SdhE, the FAD assembly factor, helps attach the FAD cofactor to succinate dehydrogenase. The version targeted here comes from Sphingobium, and the sequence may be one domain of it. Its site poses a mixed chemical problem. Leu25, Val54, Met57, Ala58 and Met61 on helices, with Met63, Pro65, Leu81, Val84 and Leu86 on loops, offer a greasy, uneven surface. Glu21 and Asp62 add negative charge. A binder must cover the grease without crowding it, and must satisfy the polar groups nearby.

The binder is a nanobody, a single antibody domain that makes most of its contacts through three loops, CDR1 to CDR3. Residues are numbered sequentially along each chain. All structures and outcomes here are computed: the effect of each mutation was inferred from how a structure prediction model judged the interface, and real binding is unknown. Each mutant was compared with the running best and replaced it only if predicted to be better.

Target sequence: MDQDQRLKRLEFRAWHRGTREADYLMGGFFDAHAPRWGEAEIAWFERLLEEDDVDIMAWAMDMQPVPQAFDGPLMQAMQVLDYVPLPGSPESRKH

Starting nanobody, the first running best: QVQLQESGGGLVQAGGSLRLSCAASGNTFDIYQMGWYRQAPGKEREFVAAIANVGLTVYADSVKGRFTISRDNAKNTVYLQMNSLKPEDTAVYYCASRRKDYWGQGTQVTVSS

Here is the predicted structure of the unmutated complex.
């Protein structure tokens, strides 16, 4: 699967987590950061989205320890939370 | 430094409701994310819910749909509205700052059958 196909699949997975909050965190992060990703970043995010959403969100909010497997520059960027859409926005999931 | 003070605990019958408060003071960055944890006798302290400064929330599966976390940034206070309480919710509830560097003293919640 080439990187464009992987990115399209990641976009879908990030925006379809099953709750608005998880969609906003993971989908918002993808939209803001994925344009600059290479192979290592794409692979990191593919692995991250296999984890439970409660765990991912607690790591990103710095309320539970980040596992060594996910610690690093991308998790640090995720922890900034400046890409999360405003609560209650009617914005569709990537339209 | 951060200081956290929980309040609102008590005894309630199953099916009832309680609202916990956590008043925070101190370093703004350390209280950007705040969370609730609970510890029942003989068990490990477990995550309940967290809220970010921007309003993003996350809940443990065991409390989704029953508990609501919210915050009032003007008062530096975080709330936990607990509805449809069950005996299994009986615990000391602790408020914590991000990275769990600071904890309150805890407030007892007891849910009778």
């Amino acid at each position: 699967m080439d990187q464009d196909q992987r990115l399209k699949r990641l976009e879908f997975r990030a925006w379809h987590r099953g709750t608005r909050e998880a969609d906003y965190l993971m989908g918002g992060f993808f939209d803001a950061h994925a344009p600059r990703w290479g192979e290592a970043e794409i692979a990191w995010f593919e692995r991250l989205l296999e984890e439970d959403d409660v765990d991912i969100m607690a790591w990103a909010m710095d309320m539970q320890p980040v596992p060594q497997a996910f610690d690093g520059p991308l998790m640090q960027a995720m922890q900034v939370l400046d890409y999360v859409p405003l609560p209650g926005s009617p914005e569709s999931r990537k339209h | 430094q951060v200081q956290l003070q929980e309040s609102g605990g008590g005894l309630v019958q199953a099916g009832g409701s309680l609202r916990l408060s956590c008043a925070a003071s101190g370093n703004t960055f350390d209280i950007y994310q705040m969370g609730w944890y609970r510890q029942a006798p003989g068990k490990e302290r477990e995550f309940v819910a967290a809220i970010a400064n921007v309003g993003l929330t996350v809940y443990a599966d065991s409390v989704k749909g029953r508990f609501t976390i919210s915050r009032d940034n003007a008062k530096n206070t975080v709330y936990l509205q607990m509805n449809s309480l069950k005996p299994e919710d009986t615990a000391v509830y602790y408020c914590a700052s991000r990275r769990k560097d600071y904890w309150g003293q805890g407030t007892q919640v007891t849910v009778s059958s």

### Mutant 1: position 33

This mutation put valine in place of Gln33 in CDR1. The glutamine side chain hydrogen-bonded to the backbone of the target's Met61 and pressed against Met61 and Met63. The mutant was expected to be a weaker binder, so the running best stayed. The model settled on no clear pose. Valine branches close to the backbone, so a poor fit is possible.

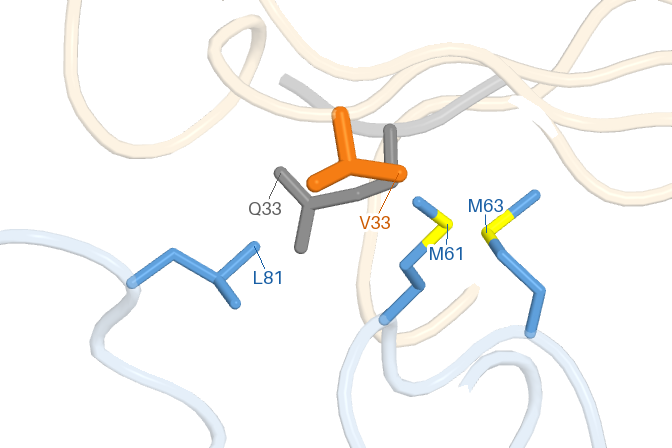
Valine in place of Gln33, with the old side chain gray, the new one orange, and the target's Met61, Met63 and Leu81 blue. Dashes in these pictures mark polar contacts in a single prediction; the text counts only contacts that most of the models share.

### Mutant 2: positions 50 and 55

Two CDR2 mutations came together: histidine in place of Ala50, which sat against the target's Met63, and phenylalanine in place of Gly55, which only grazed Pro87. Together they were expected to reduce affinity greatly, and neither was kept. With no reliable pose, the new contacts are unknown. Both replacements are much bulkier, so crowding may be to blame, at either position or both.

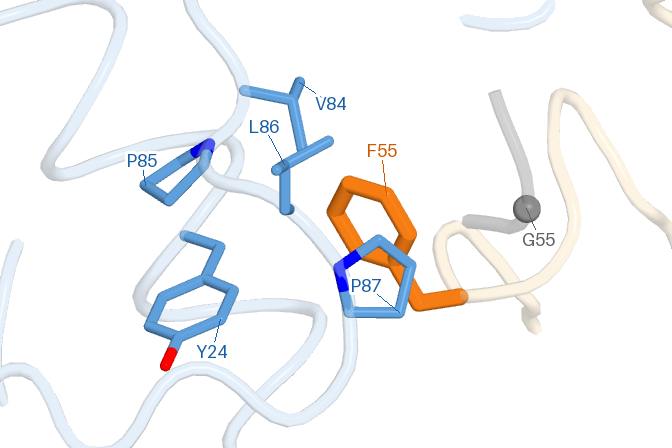
Phenylalanine in place of Gly55, laid onto the earlier pose near the target's Tyr24, Val84, Pro85, Leu86 and Pro87.

### Mutant 3: position 32

Here lysine took the place of Tyr32 in CDR1, a residue with no steady contact to the target. The mutant was expected to be a stronger binder and became the running best. Lysine made no steady contact either, so the contacts do not explain the gain. The target carries more acidic than basic residues, and a general charge attraction may have helped.

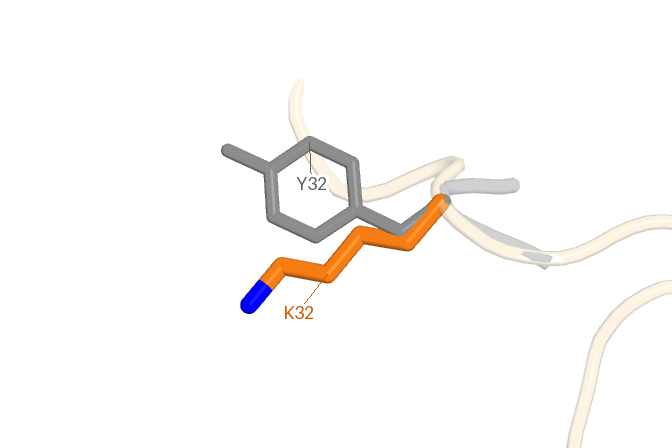
Lysine in place of Tyr32, with no target residue close enough to be drawn.

### Mutant 4: positions 35 and 58

Tyrosine in place of Gly35 (CDR1) was paired with threonine in place of Val58 (CDR2). Gly35 lay lightly against the target's Met63, while Val58 filled a spot among Val54, Met57 and Met61. A much weaker binder was expected, and the running best was unchanged. No trustworthy pose emerged. Tyrosine adds bulk and threonine brings a polar group to a greasy spot; either could have hurt.

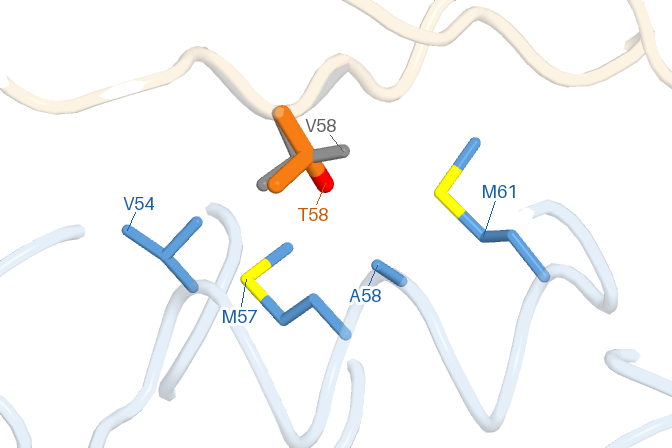
Threonine in place of Val58, laid onto the earlier pose beside the target's Val54, Met57, Ala58 and Met61.

### Mutant 5: positions 56, 97 and 98

This mutant combined tryptophan in place of Leu56 (CDR2) with asparagine in place of Ser97 and lysine in place of Arg98 (both CDR3). Leu56 nestled against the target's Glu21, Leu25 and Met57, Ser97 skimmed Met63, and Arg98 formed a salt bridge with Asp62. Affinity was expected to fall sharply, and nothing was carried forward. The pose was too uncertain to read. Lysine keeps arginine's positive charge, so tryptophan's size is a likelier, though unproven, cause.

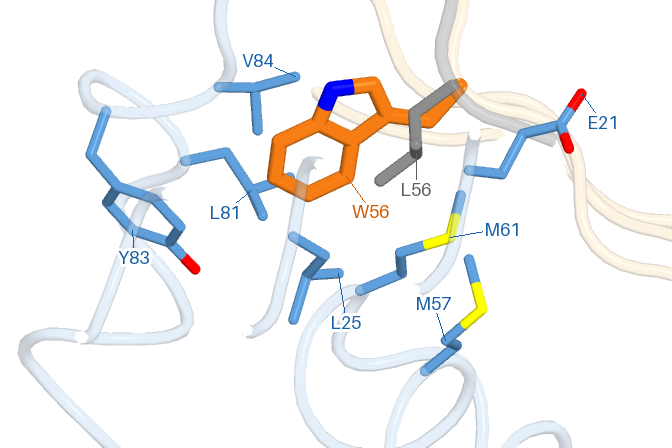
Tryptophan in place of Leu56, laid onto the earlier pose near the target's Glu21, Leu25, Met57, Met61, Leu81, Tyr83 and Val84.

### Mutant 6: position 57

Histidine replaced Thr57 in CDR2, which had only slight contact with the target's Glu21 and Met57. Affinity was expected to stay about the same, so the running best remained. Histidine did gain a hydrogen bond to Glu21 and lay against it, while the binder's Val54 moved onto the target's Val84. Perhaps the new polar contact cost about as much as it returned.

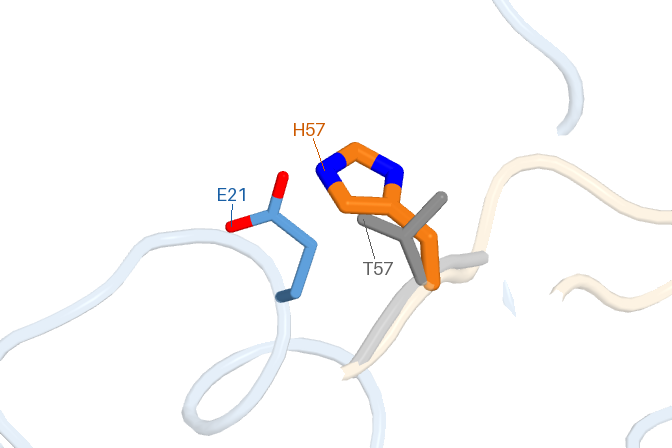
Histidine in place of Thr57, beside the target's Glu21.

### Mutant 7: position 33

Tyrosine was placed at Gln33, which still hydrogen-bonded to the backbone of the target's Met61 and touched Met61 and Met63. This single mutation was expected to reduce affinity by a large margin and was dropped. Its contacts could not be assigned with confidence. The broad aromatic ring may be too large for the space.

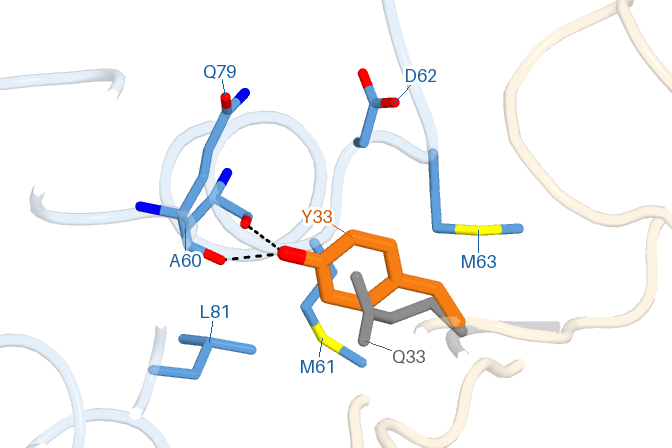
Tyrosine in place of Gln33, near the target's Ala60, Met61, Asp62, Met63, Gln79 and Leu81.

### Mutant 8: positions 52, 56 and 58

Three CDR2 mutations were made at once: lysine in place of Ala52, glycine in place of Leu56 and leucine in place of Val58. Ala52 brushed the target's Met61 and Leu81; Leu56 covered Glu21, Leu25 and Met57; Val58 covered Val54, Met57 and Met61. The mutant was expected to be a far weaker binder, leaving the running best in place. The model offered no firm pose. Glycine removes a whole greasy side chain, a plausible contributor, but the three effects cannot be separated.

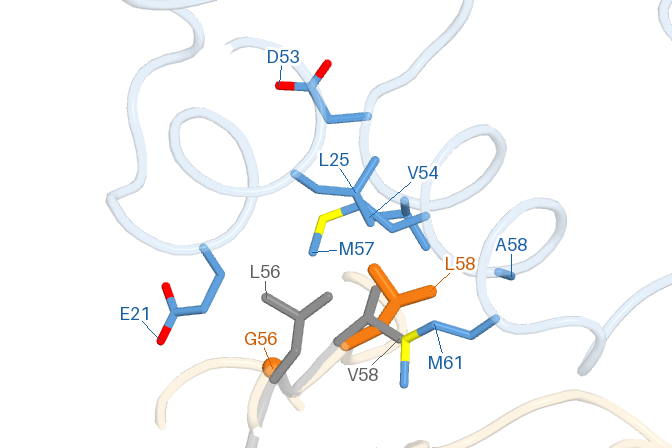
Leucine in place of Val58 and glycine in place of Leu56, laid onto the earlier pose near the target's Glu21, Leu25, Asp53, Val54, Met57, Ala58 and Met61.

### Mutant 9: positions 34, 58 and 99

Arginine in place of Met34 (CDR1), isoleucine in place of Val58 and serine in place of Arg99 (CDR3) were tried together. Met34 just reached the target's Met63, and Val58 sat against Val54, Met57 and Met61. Arg99 held Asp62 through a backbone-to-backbone hydrogen bond and a salt bridge. A weaker binder was expected, and the running best stood. Arg34 still only reached Met63, Ile58 exchanged Val54 for Ala58, and the binder's Phe47 gained Met63. Ser99 merely grazed Asp62; losing the backbone link there may have mattered.

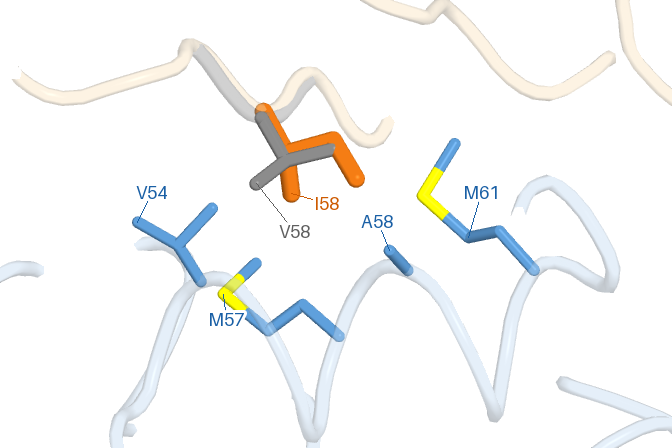
Isoleucine in place of Val58, near the target's Val54, Met57, Ala58 and Met61.

### Mutant 10: position 56

Glycine in place of Leu56 was now tested alone, removing the side chain that covered the target's Glu21, Leu25 and Met57. Even by itself, the mutation was expected to reduce affinity severely, and it was rejected. No dependable pose was found. Glycine has no side chain to cover the greasy surface, which probably explains the loss.

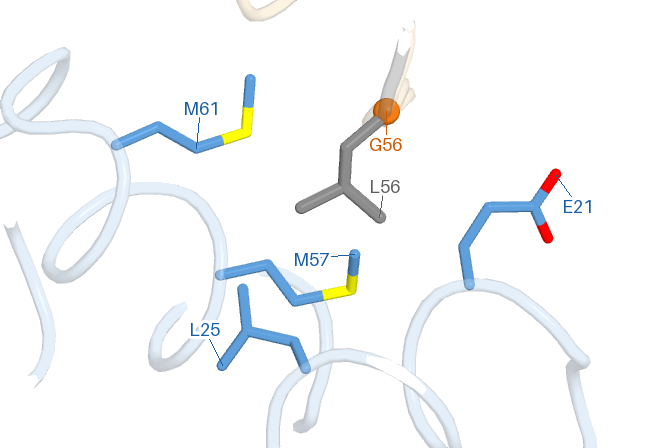
Glycine in place of Leu56, laid onto the earlier pose near the target's Glu21, Leu25, Met57 and Met61.

### Mutant 11: position 50

Isoleucine replaced Ala50, the small CDR2 residue resting on the target's Met63. Much weaker binding was expected, so alanine stayed. The new contacts were left unresolved. Isoleucine is also greasy, so its greater bulk, rather than polarity, is the likelier problem.

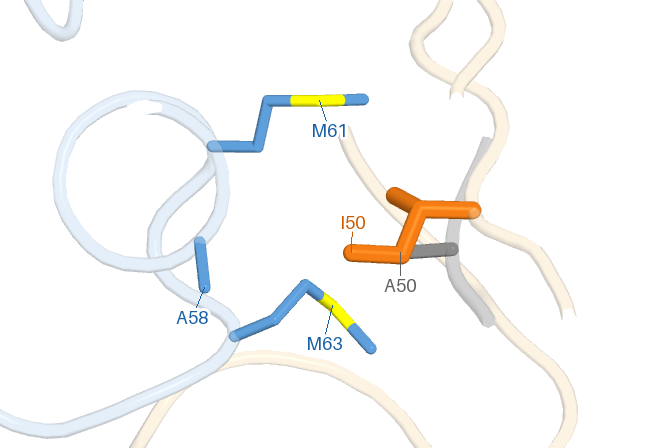
Isoleucine in place of Ala50, near the target's Ala58, Met61 and Met63.

### Mutant 12: position 33

Alanine replaced Gln33, whose side chain hydrogen-bonded to the backbone of the target's Met61 and touched Met61 and Met63. This mutant was expected to be a stronger binder and became the running best, now with Lys32 and Ala33. The hydrogen bond was gone, as was the salt bridge between the binder's Arg98 and Asp62, but contact with both methionines remained. Alanine's small size may let it fit there easily.

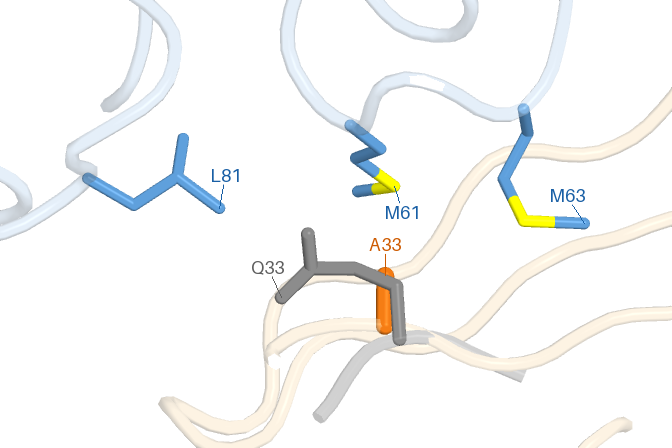
Alanine in place of Gln33, near the target's Met61, Met63 and Leu81.

### Mutant 13: positions 56, 59 and 98

Asparagine in place of Leu56, histidine in place of Tyr59 (CDR2) and lysine in place of Arg98 were combined. Leu56 now covered the target's Glu21, Leu25, Met57, Met61 and Val84. Tyr59 faintly touched Val54, and Arg98 faintly touched Asp62 and Met63. Affinity was expected to drop heavily, and all three mutations were discarded. Asn56 gained a hydrogen bond to the backbone of Glu21 but lost Leu25 and Met57, and Ala33 lost Met63. The other two contacts stayed faint. A polar side chain probably suits this greasy patch poorly.

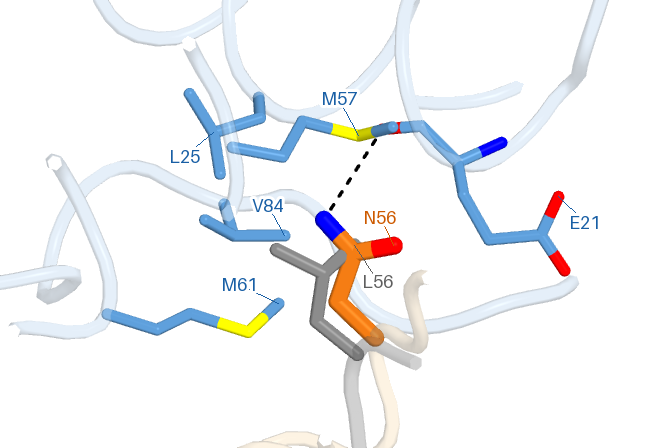
Asparagine in place of Leu56, near the target's Glu21, Leu25, Met57, Met61 and Val84.

### Mutant 14: positions 33 and 98

Valine in place of Ala33 came with glycine in place of Arg98. Ala33 rested on the target's Met61 and Met63, and Arg98 had weak contact with Asp62 and Met63. The pair was expected to make a far weaker binder, so neither entered the running best. Val33 kept both methionines, Gly98 stayed only lightly in touch, and the binder's Phe47 lost Val54. These small shifts do not explain so large a drop.

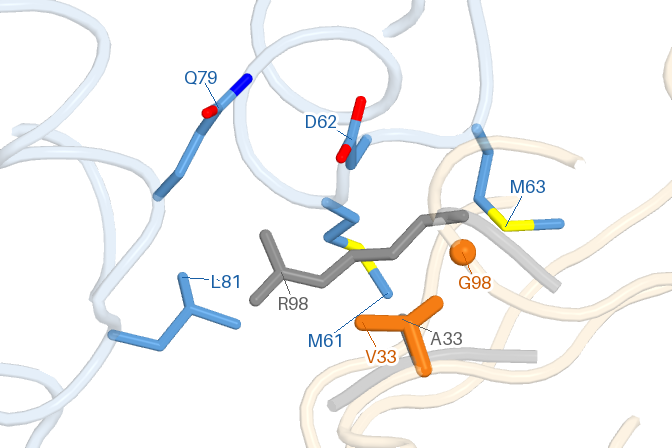
Valine in place of Ala33 and glycine in place of Arg98, near the target's Met61, Asp62, Met63, Gln79 and Leu81.

### Mutant 15: positions 54 and 100

Phenylalanine in place of the binder's Val54 (CDR2) was joined by leucine in place of Lys100 (CDR3). Val54 scarcely met the target's Leu81 and Val84, and Lys100 had no steady partner. Together they were expected to enhance affinity, and both joined the running best. Phe54 now covered Leu81, Val84 and Leu86, and Leu100 reached Met63 and Pro65, though Ala33 lost Met61. Larger greasy side chains meeting greasy loops may account for the gain, but the two were not separated.

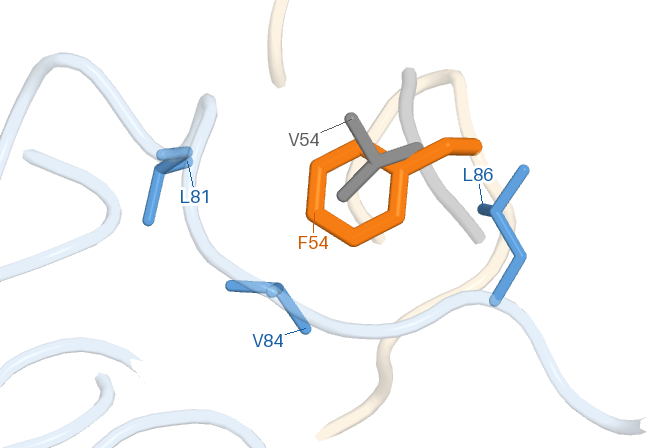
Phenylalanine in place of the binder's Val54, near the target's Leu81, Val84 and Leu86.

### Mutant 16: positions 52 and 58

Tryptophan replaced both Ala52, which lightly touched the target's Met61, and Val58, which lay among Val54, Met57 and Met61. A large loss of affinity was expected, and the running best held. The predicted pose was not firm enough to interpret. Two very large side chains probably overfilled the area, though which did more harm is unknown.

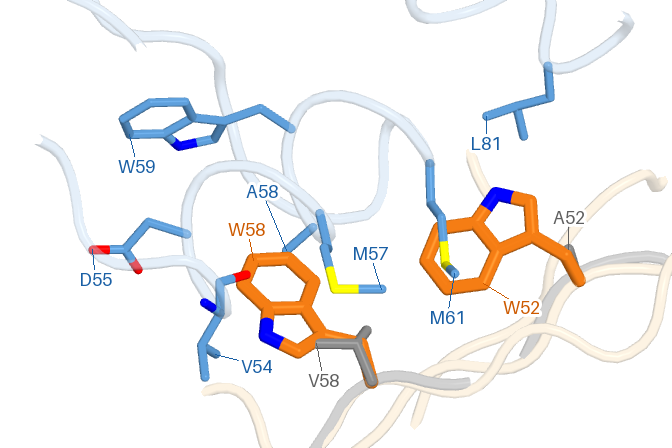
Tryptophan in place of Val58 and Ala52, laid onto the earlier pose near the target's Val54, Asp55, Met57, Ala58, Trp59, Met61 and Leu81.

### Mutant 17: position 56

Phenylalanine alone replaced Leu56, which sat against the target's Glu21, Met57 and Met61. The mutant was expected to be a much weaker binder, and leucine was retained. Phe56 touched Glu21, Leu25 and Met57, but the binder's Phe47 lost Val54 and its Leu100 lost Pro65. The bulkier ring, though greasy, may have disturbed its neighbors' fit.

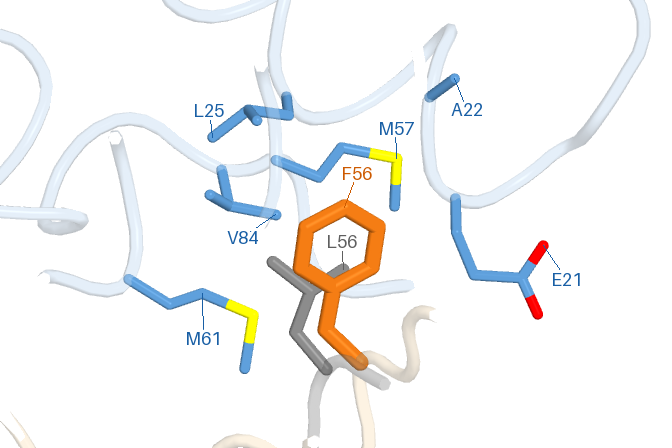
Phenylalanine in place of Leu56, near the target's Glu21, Ala22, Leu25, Met57, Met61 and Val84.

### Mutant 18: positions 52, 98 and 99

Threonine in place of Ala52 was combined with glycine in place of Arg98 and serine in place of Arg99. Ala52 slightly touched the target's Met61, Arg98 lay against Asp62, and Arg99 shared a backbone-to-backbone hydrogen bond with Asp62. A stronger binder was expected, and all three mutations were carried forward. Thr52 now rested on Met61, while Gly98 stayed in light contact. Ser99 kept the backbone link and its backbone made a further hydrogen bond to Asp62, which may help explain why the arginines could be spared.

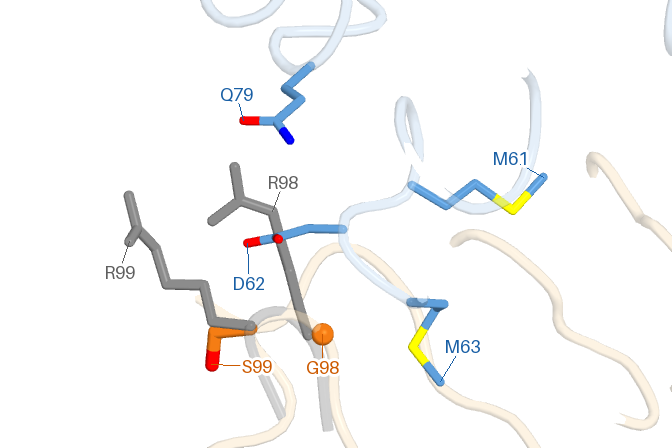
Glycine in place of Arg98 and serine in place of Arg99, near the target's Met61, Asp62, Met63 and Gln79.

### Mutant 19: positions 35, 59 and 96

Isoleucine in place of Gly35, phenylalanine in place of Tyr59 and glycine in place of Ala96 (CDR3) were introduced together. Gly35 and Ala96 each had slight contact with the target's Met63, and Tyr59 with Val54. Affinity was expected to fall by a wide margin, so none was kept. No clear pose was available. Isoleucine's added bulk at Gly35 is one possible cause, but the mutations were not isolated.

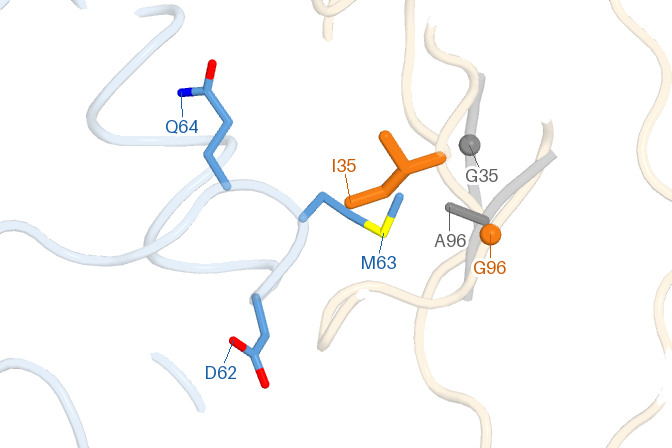
Isoleucine in place of Gly35 and glycine in place of Ala96, laid onto the earlier pose near the target's Asp62, Met63 and Gln64.

### The final design and what this target wants

The overall best was therefore mutant 18, expected to be a far stronger binder than the starting nanobody. It carries Lys32, Ala33, Thr52, Phe54, Gly98, Ser99 and Leu100.

Final nanobody: QVQLQESGGGLVQAGGSLRLSCAASGNTFDIKAMGWYRQAPGKEREFVAAITNFGLTVYADSVKGRFTISRDNAKNTVYLQMNSLKPEDTAVYYCASGSLDYWGQGTQVTVSS

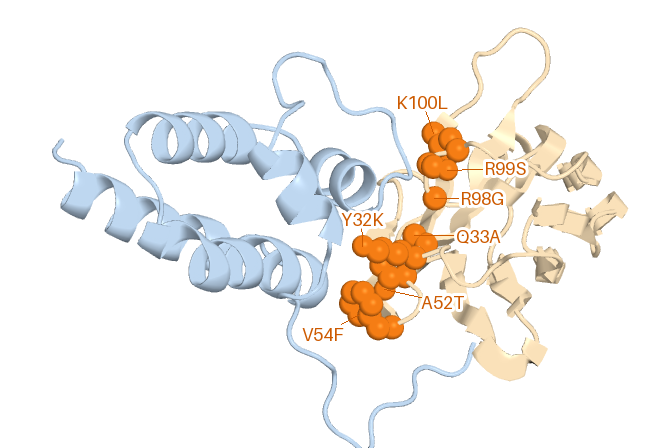
The whole final complex, with the target pale blue, the binder pale orange and the side chains that differ from the start shown as orange spheres.

The predictions favor a greasy CDR2 surface whose side chains are closely matched in size. Leu56 is the clearest anchor, covering Glu21, Leu25, Met57, Met61 and Val84. Glycine and phenylalanine each caused a large predicted loss there on their own, and the mutants carrying tryptophan or asparagine fared as badly. Val58 sits on Val54, Met57 and Met61; every mutant that changed it was predicted to be worse, but always alongside other mutations. Phe54 suits Leu81, Val84 and Leu86, and Leu100 suits Met63, Gln64 and Pro65, though these two arrived together.

Near Met61 and Met63, small residues are favored. Alanine did best at position 33, while isoleucine alone was strongly disfavored at Ala50. Keeping Gly35 also looks prudent, with less certainty. Thr52 rests on Met61, but its own effect was never isolated.

At Asp62, the predictions favor keeping the backbone hydrogen bonds of residue 99 over relying on arginine side chains. Lys32 was favored by itself, and in the final model it hydrogen-bonds to the backbone of Val80.

What to avoid, then, is bulk at positions 33 and 50, any trimming, enlarging or polar replacement of Leu56, and the assumption that a new hydrogen bond must help: the one histidine gained at position 57 brought no predicted improvement.